# A nanobody against a hemerythrin-like protein

The starting design is a nanobody with no reliable modelled position on its target, a hemerythrin-like domain-containing protein from Rhodospirillales. All structures and binding changes here are computed, not measured.

Target: MEWDAAYAIGQSAVDGDHQRLFQLFNQFNAAIAAGETRESANRFLRELADYSAYHFRREEGLMHAIGYPDYAKHKKMHDTFADFVRRQSDSEERDLEEVQFLQSYVEMWLCGHILVMDKWFGEWLDGRAGKSGAAEPIS

Starting nanobody: EVQLVESGGGLVQPGGSLRLSCVGSGRSFRLPIMGWYRQAPGQEPEFLARIISIDGEEYADSVKGRFTISRDLAKSTVYLQMDYLKPEDTAVYYCNARTYYGRDDAWGQGTQVTVSS

Computed backbone of the complex, before any changes:
């Protein structure tokens, strides 16, 4: 996954966290492509899980502090993803198809979540004056 | 290239139900944002529902409570369950998939839904 300005939400700490998540996911993909041991791949997944949890607490803390209307839905999506990645980081064995599914799952989640859910939060934050991006309600 | 094929359209009486399917080939199984739109003759396309990542669901107010989007990752399929259909739901229904950069990348050819007695 390559970082692009389209992923930016306009909050430098959050955007930095998202770039770090991309880096961690790319390290996991590189380990798989290099044929590294399953323990090495699981280590990268654990780092991704740990950093995701850290990042989610930052976003959720901000959302809660400022009264973001979609906080509960956003948090539920975070919790589901965090649980999934944590369980994967503890797996003993995976065949090739399971690894490919995992790679697709994480990529799909990060892109979709950042491009839609986190962008809406960024727009809501800025767009207390500009509400043009609210044509598709969350709920 | 991503290819999307809709199915499940047809003629149905008011109050009836239909289930639309969108089957993807290529990368559509792994596309993070997939959804449904419809277009009636002479009108702008209307957003209906989308599924974001694995479990994010969003609905237009016009169909909330009547339409349900779902995804089967194993079958590379996204569904739109449409309940209590009305004549104003008559349209061509399109499946859509968007890429990582948020641009619209793929559309199906559409499936006709006609609600008439």
């Amino acid at each position: 996954m390559e970082w692009d300005a389209a992923y930016a939400i306009g909050q430098s700490a959050v955007d930095g966290d998202h770039q770090r998540l991309f880096q961690l996911f790319n390290q996991f993909n590189a380990a798989i492509a290099a044929g590294e041991t399953r323990e090495s791949a699981n280590r990268f997944l654990r780092e991704l899980a740990d950093y995701s949890a850290y990042h989610f607490r930052r976003e959720e803390g901000l959302m809660h502090a400022i009264g973001y209307p979609d906080y509960a839905k956003h948090k539920k999506m975070h919790d589901t993803f965090a649980d999934f990645v944590r369980r994967q980081s503890d797996s003993e064995e995976r065949d090739l198809e399971e690894v490919q599914f995992l790679q697709s799952y994480v990529e799909m989640w990060l892109c979709g979540h950042i491009l839609v859910m986190d962008k809406w939060f960024g727009e809501w934050l800025d767009g207390r004056a500009g509400k043009s991006g609210a044509a598709e309600p969350i709920s | 290239e991503v290819q999307l094929v809709e199915s499940g359209g047809g003629l149905v009486q008011p109050g009836g139900s239909l289930r639309l399917s969108c089957v993807g080939s290529g990368r559509s199984f792994r596309l993070p944002i997939m959804g449904w739109y419809r277009q009636a003759p002479g009108q702008e396309p209307e957003f209906l529902a989308r599924i974001i990542s694995i479990d994010g669901e969003e609905y237009a107010d016009s169909v909330k409570g009547r339409f349900t989007i779902s995804r089967d990752l194993a079958k590379s399929t996204v569904y739109l369950q449409m309940d209590y259909l009305k004549p104003e739901d008559t349209a061509v229904y399109y499946c859509n998939a968007r890429t990582y950069y948020g641009r619209d990348d793929a559309w199906g050819q559409g499936t006709q839904v006609t609600v008439s007695s």

Numbering runs sequentially along each chain, not by an antibody scheme. Every replacement is in the binder, and each mutant is built on and compared with the baseline, the best design so far.

## Around CDR2

Do S to R at position 53 and D to G at position 55 bring about stronger binding than the baseline's?

Prediction: No, binding weakens. Neither design settles into a dependable pose, so contacts cannot explain the difference.

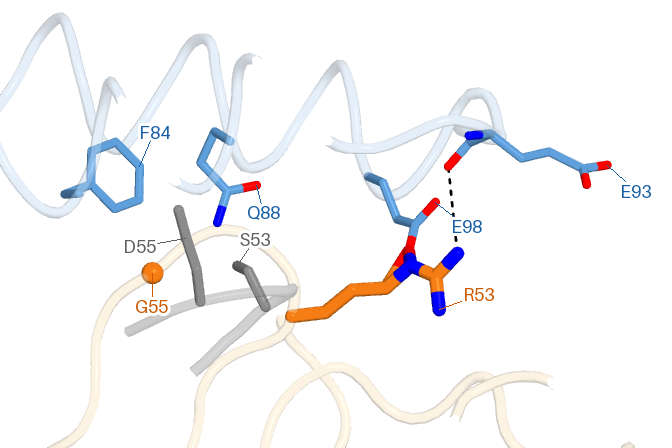
S to R at 53 and D to G at 55 near target F84, Q88, E93 and E98, with the old binder laid onto the new pose, old side chains gray, new ones orange and target residues blue. In every panel, a dashed line is a polar contact in that particular model; the text counts only contacts that most of the models share.

Where does a mutant with S to A at position 53, G to I at 56 and E to D at 58 land relative to the baseline?

Prediction: Above it, and a well-defined pose appears. Binder I56 rests against target K73, K76, M77 and M117, while binder A53 grazes target M77, M108, W109 and G112. Binder D58 forms a salt bridge with target K73. Nonpolar side chains plausibly suit this methionine-rich patch, though no single replacement can take the credit. All three carry forward.

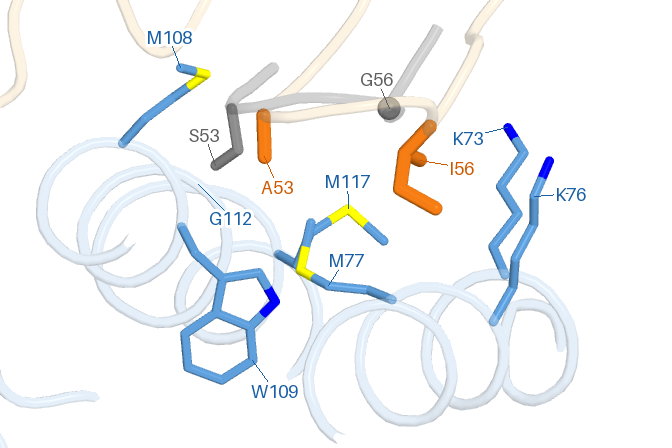
S to A at 53 and G to I at 56, with target K73, K76, M77, M108, W109, G112 and M117.

Do I to V at position 52 and D to I at 55 hurt or help binding?

Prediction: They hurt badly, and the pose becomes uncertain. In the baseline, binder I52 lies against target G112, V116, M117 and W120, and binder D55 hydrogen-bonds to target T80 and, through backbone, K76. Valine has less reach and isoleucine has no polar side chain, so either could be responsible.

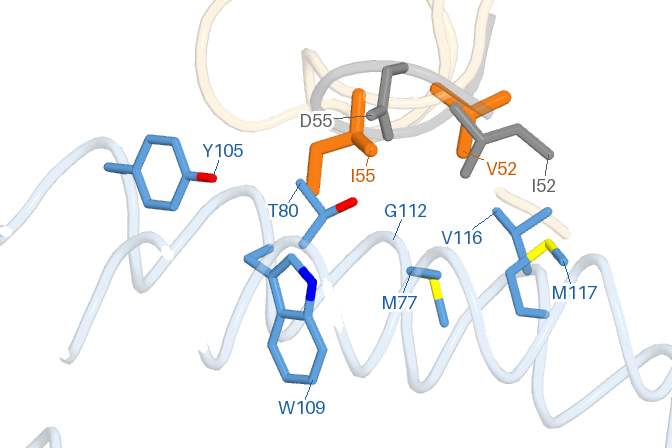
I to V at 52 and D to I at 55, with target residues including T80, G112, V116 and M117.

After R to D at position 50 and D to T at 58, both in CDR2, does the binder bind more or less avidly?

Prediction: Apparently neither. Binder R50's contact with target W120 and binder D58's salt bridge to target K73 vanish without substitutes. The pose shifts, parting binder I54 from target Y105. These contacts seem dispensable here, but the baseline stays.

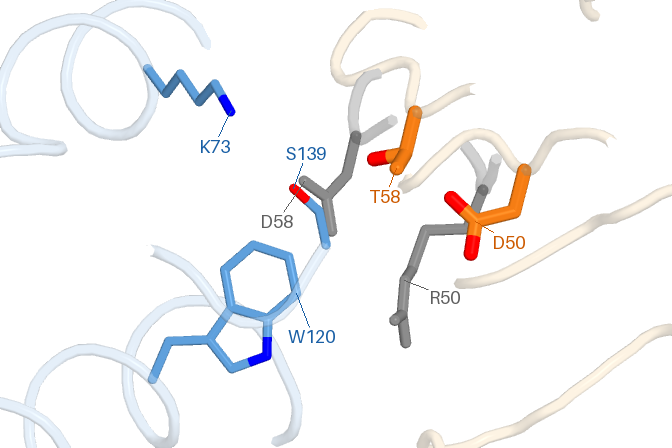
R to D at 50 and D to T at 58, with target K73, W120 and S139.

## Across the three loops

Do L to I at position 31, in CDR1, and D to Q at 55 strengthen binding?

Prediction: No, it weakens. Either residue at 31 only brushes target M108. Binder Q55 keeps a hydrogen bond to target T80 but loses the one to K76. Binder A53 gains packing on target M108, yet binder I52 and I56 each lose a contact and the salt bridge to target K73 breaks. The longer, neutral glutamine may unsettle CDR2, although it is not tested alone.

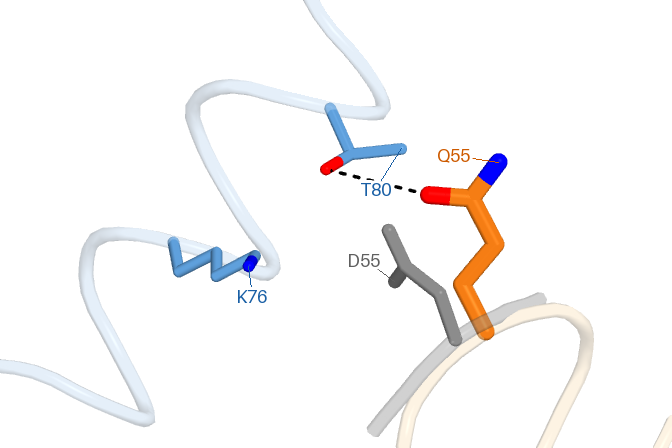
D to Q at 55, with target K76 and T80.

Where does Y to R at position 101, in CDR3, land relative to the baseline?

Prediction: On par. The tyrosine only skims target Y7 and the arginine finds no lasting partner, so little seems to be at stake. The tyrosine stays.

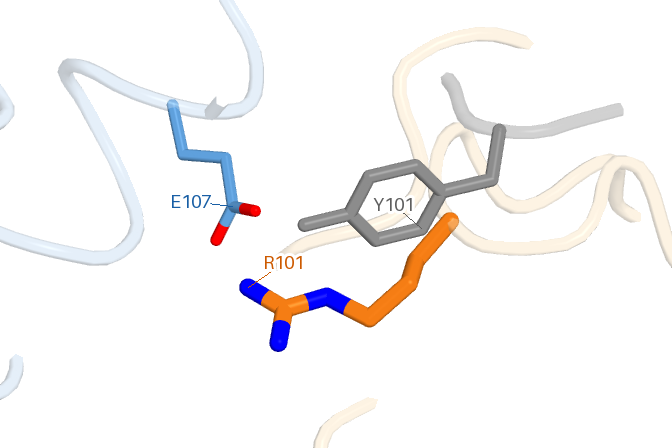
Y to R at 101 near target E107, with the old binder laid onto the new pose.

Do I to Y at position 33, I to K at 56 and Y to L at 100 hurt or help?

Prediction: They hurt greatly, leaving no trustworthy pose. All three original residues pack against the target: binder I33 on V116, binder I56 on the patch around M77, and binder Y100 on M1, C111 and L115. Tyrosine may crowd position 33, lysine may be repelled by target K73 and K76, and leucine removes an aromatic surface. Their effects cannot be separated.

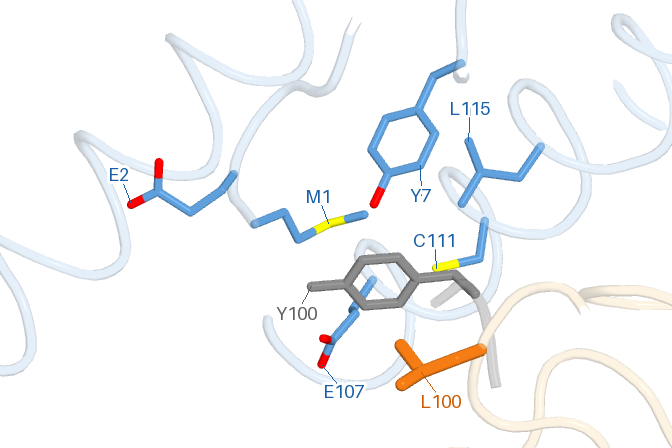
Y to L at 100, with the mutant laid onto the earlier pose near target M1, Y7, E107, C111 and L115.

After I to V at position 33 and I to L at 54, does the binder bind more or less avidly?

Prediction: More avidly, it seems. Binder V33 adds target G112 to the existing V116 contact, and binder L54 adds target F101 to Y105 and M108. The pose shifts: binder A53 settles on target Y105 and M108, and binder R30 hydrogen-bonds to target S104, while CDR2 gives up contacts with target W120, T80 and K73. A smaller residue facing glycine and a differently branched one facing the aromatics may let the surfaces nest better. Both carry forward.

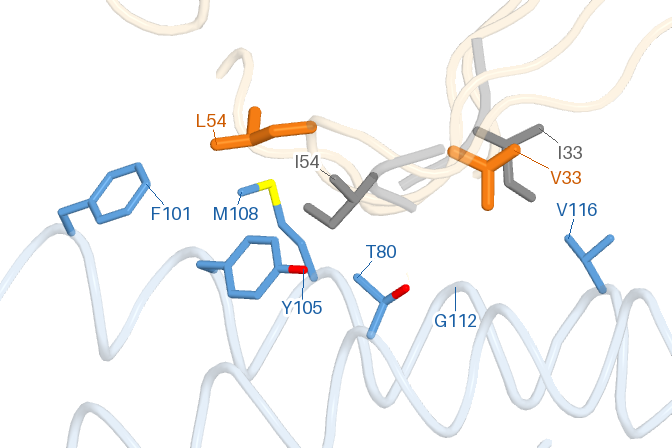
I to V at 33 and I to L at 54, with target residues including F101, Y105, M108, G112 and V116.

Do V to I at position 33 and Y to R at 101 bring about stronger binding?

Prediction: No, it weakens sharply. Binder I33 keeps target V116 but loses G112, and binder R101 drops the tyrosine's contacts with target D4 and Y7. The pose moves, gaining some contacts but separating binder P32 from target M108 and binder A53 from target Y105. Since arginine was harmless earlier, the bulkier isoleucine is the likelier cause, though the tyrosine now has more to lose.

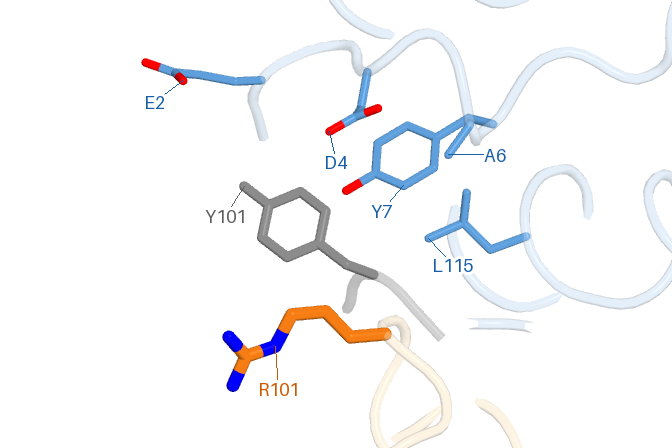
Y to R at 101, with target E2, D4, A6, Y7 and L115.

Where does a mutant with V to T at position 33 and L to I at 54 land?

Prediction: Below the baseline. Binder T33 loses target G112 and scarcely reaches V116, while binder I54 loses target F101. The shifted pose restores some older CDR2 contacts but loosens binder P32 and A53 from target M108. Threonine's hydroxyl may suit the nonpolar site poorly, or isoleucine's branching may limit its reach.

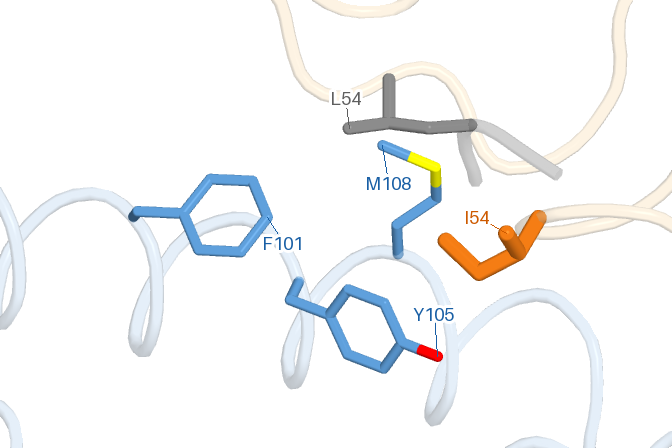
L to I at 54, with target F101, Y105 and M108.

## CDR3 and its neighbours

Do Y to W at position 100 and G to S at 102 hurt or help?

Prediction: They hurt considerably. Binder Y100 has a backbone hydrogen bond to target Y7 and rests on target E107 and C111. Tryptophan keeps C111 and reaches target M1, F22 and L115, but loses the bond and E107. Binder S102 lacks the glycine's faint contact with target L115, and binder A53, I56 and Y101 each lose a partner. The larger ring, or the loss of glycine's flexibility, may misplace the loop.

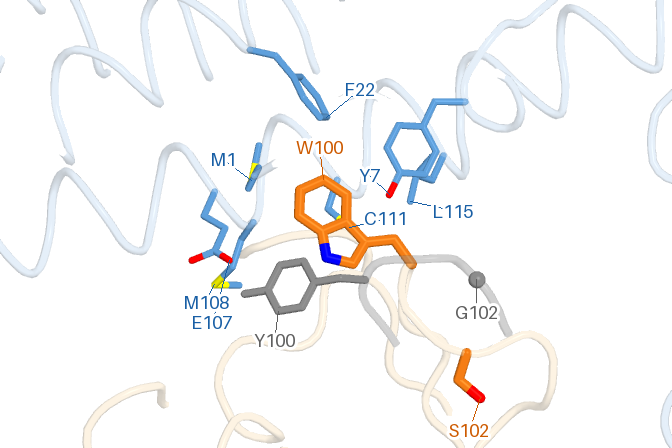
Y to W at 100 and G to S at 102, with target residues including Y7, F22, E107, C111 and L115.

After R to K at position 98, does the binder bind more or less avidly?

Prediction: More avidly, it seems. Arginine only glances off target L115, V116, I138 and S139, whereas lysine packs properly against V116. The charge is unchanged, so the slimmer side chain probably fits this nonpolar surface better. K98 carries forward.

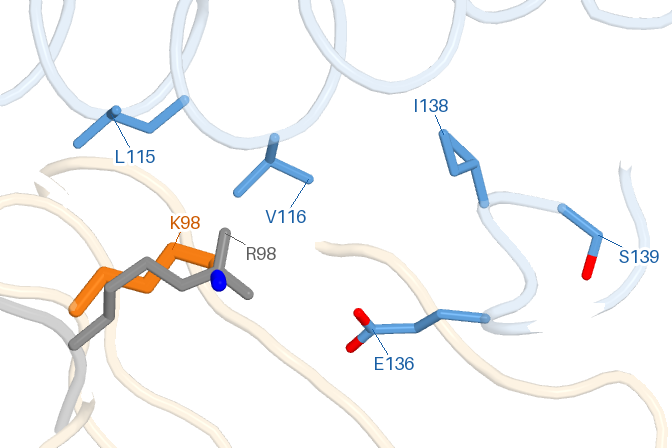
R to K at 98, with target L115, V116, E136, I138 and S139.

Do V to A at position 33 and R to S at 103 strengthen binding?

Prediction: No; it roughly matches the baseline, which stays. Alanine touches target G112 and V116 more lightly than valine, and serine trades arginine's salt bridge with target D4 for a slight contact with target A6. The contacts do not explain why these losses cost so little.

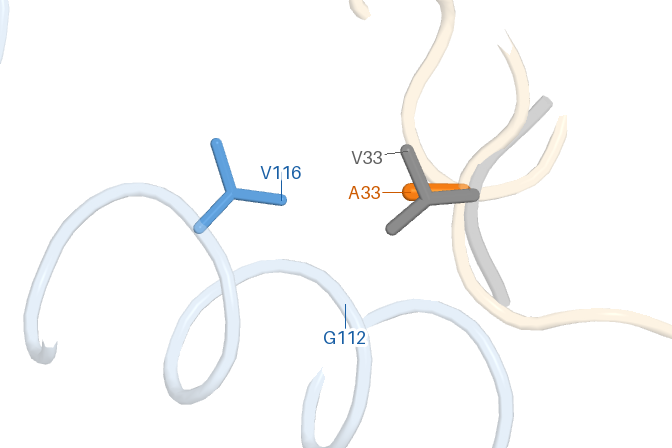
V to A at 33, with target G112 and V116.

## Around CDR1

Where does R to V at position 30 land relative to the baseline?

Prediction: Below it. Binder R30 hydrogen-bonds to target S104 and lies along S104 and M108, while valine makes no stable contact. This site appears to reward a long side chain with a polar tip.

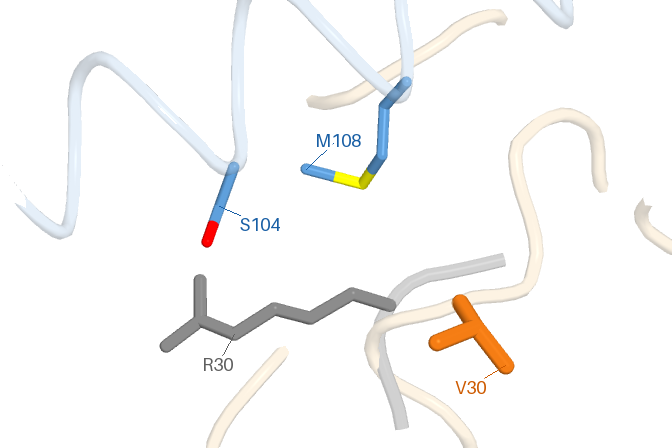
R to V at 30, with target S104 and M108.

Do R to W at position 30, Y to H at 59 and T to V at 99 hurt or help?

Prediction: They hurt. Binder W30 covers target F101, S104 and M108 but loses the hydrogen bond. Positions 59 and 99 lose faint contacts with target K73 and L115, respectively. The pose shifts toward target W120, pulling binder P32 off target M108 and binder V33 off target G112. Bulk may be no substitute for arginine's hydrogen bond, though the other replacements could contribute.

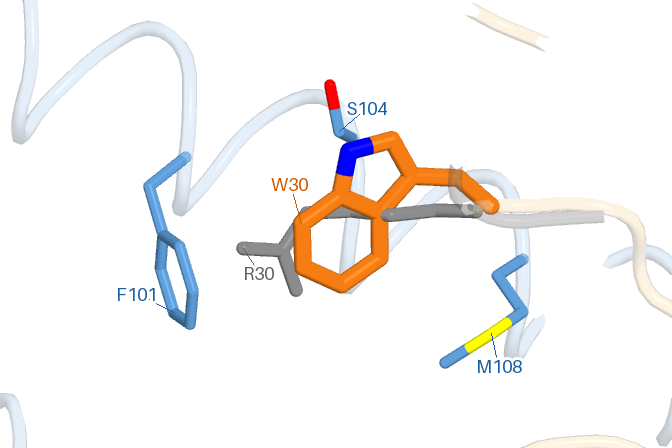
R to W at 30, with the old binder laid onto the new pose near target F101, S104 and M108.

After F to S at position 29 and Y to R at 101, does the binder bind more or less avidly?

Prediction: More avidly, it seems. Neither residue at 29 holds a contact with the target. Binder R101 exchanges the tyrosine's packing on target D4 for light touches on D4, A6 and Y7, which hardly explains the gain. Serine might alter CDR1's shape, or arginine might favor the acidic surroundings, but arginine alone made no difference earlier. Both are kept.

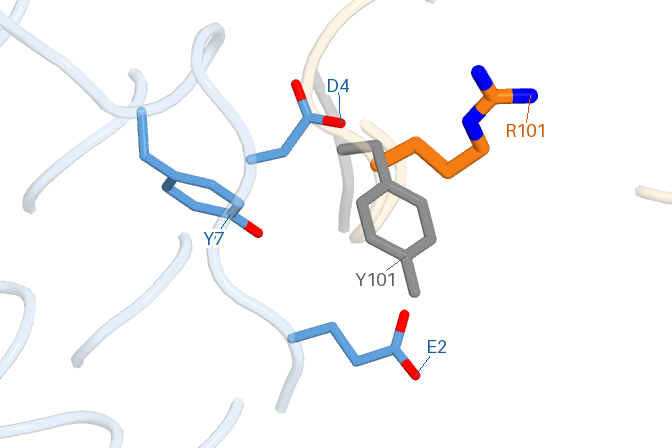
Y to R at 101, with target E2, D4 and Y7.

## What the target wants

This last mutant is the best overall, with a confidently modelled interface and predicted binding far above the start. It carries S29, V33, A53, L54, I56, D58, K98 and R101.

Final nanobody: EVQLVESGGGLVQPGGSLRLSCVGSGRSSRLPVMGWYRQAPGQEPEFLARIIALDIEDYADSVKGRFTISRDLAKSTVYLQMDYLKPEDTAVYYCNAKTYRGRDDAWGQGTQVTVSS

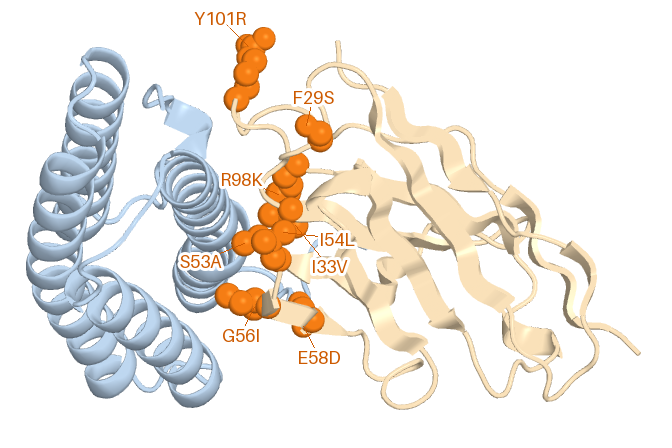
The final complex, with the target pale blue, the binder pale orange and side chains that differ from the start as orange spheres.

The predictions favor a closely fitted nonpolar core against the target's helical surface. In CDR2, binder I52 covers target G112, V116 and M117, and a small residue at 53 meets target Y105, M108 and W109. Leucine at 54 reaches target F101, and isoleucine at 56 rests on target M77 and W109. Binder P32 and framework L73 add packing on target M108. Position 33, facing target G112 and V116, appears to want a small nonpolar residue such as valine.

Around that core, the predictions favor arginine at 30 for target S104, lysine at 98 against target L115 and V116, and tyrosine at 100 beside target Y7, E107 and C111. Aspartate at 55, which ends up hydrogen-bonded to target Y105, is also worth keeping. The salt bridges from binder D58 and R103 seem more negotiable.

The predictions argue against valine at 30. More tentatively, since these replacements come in combinations, they disfavor bulky or polar residues at 33, lysine at 56, tryptophan at 30, and any of the substitutes tried at 55 or 100.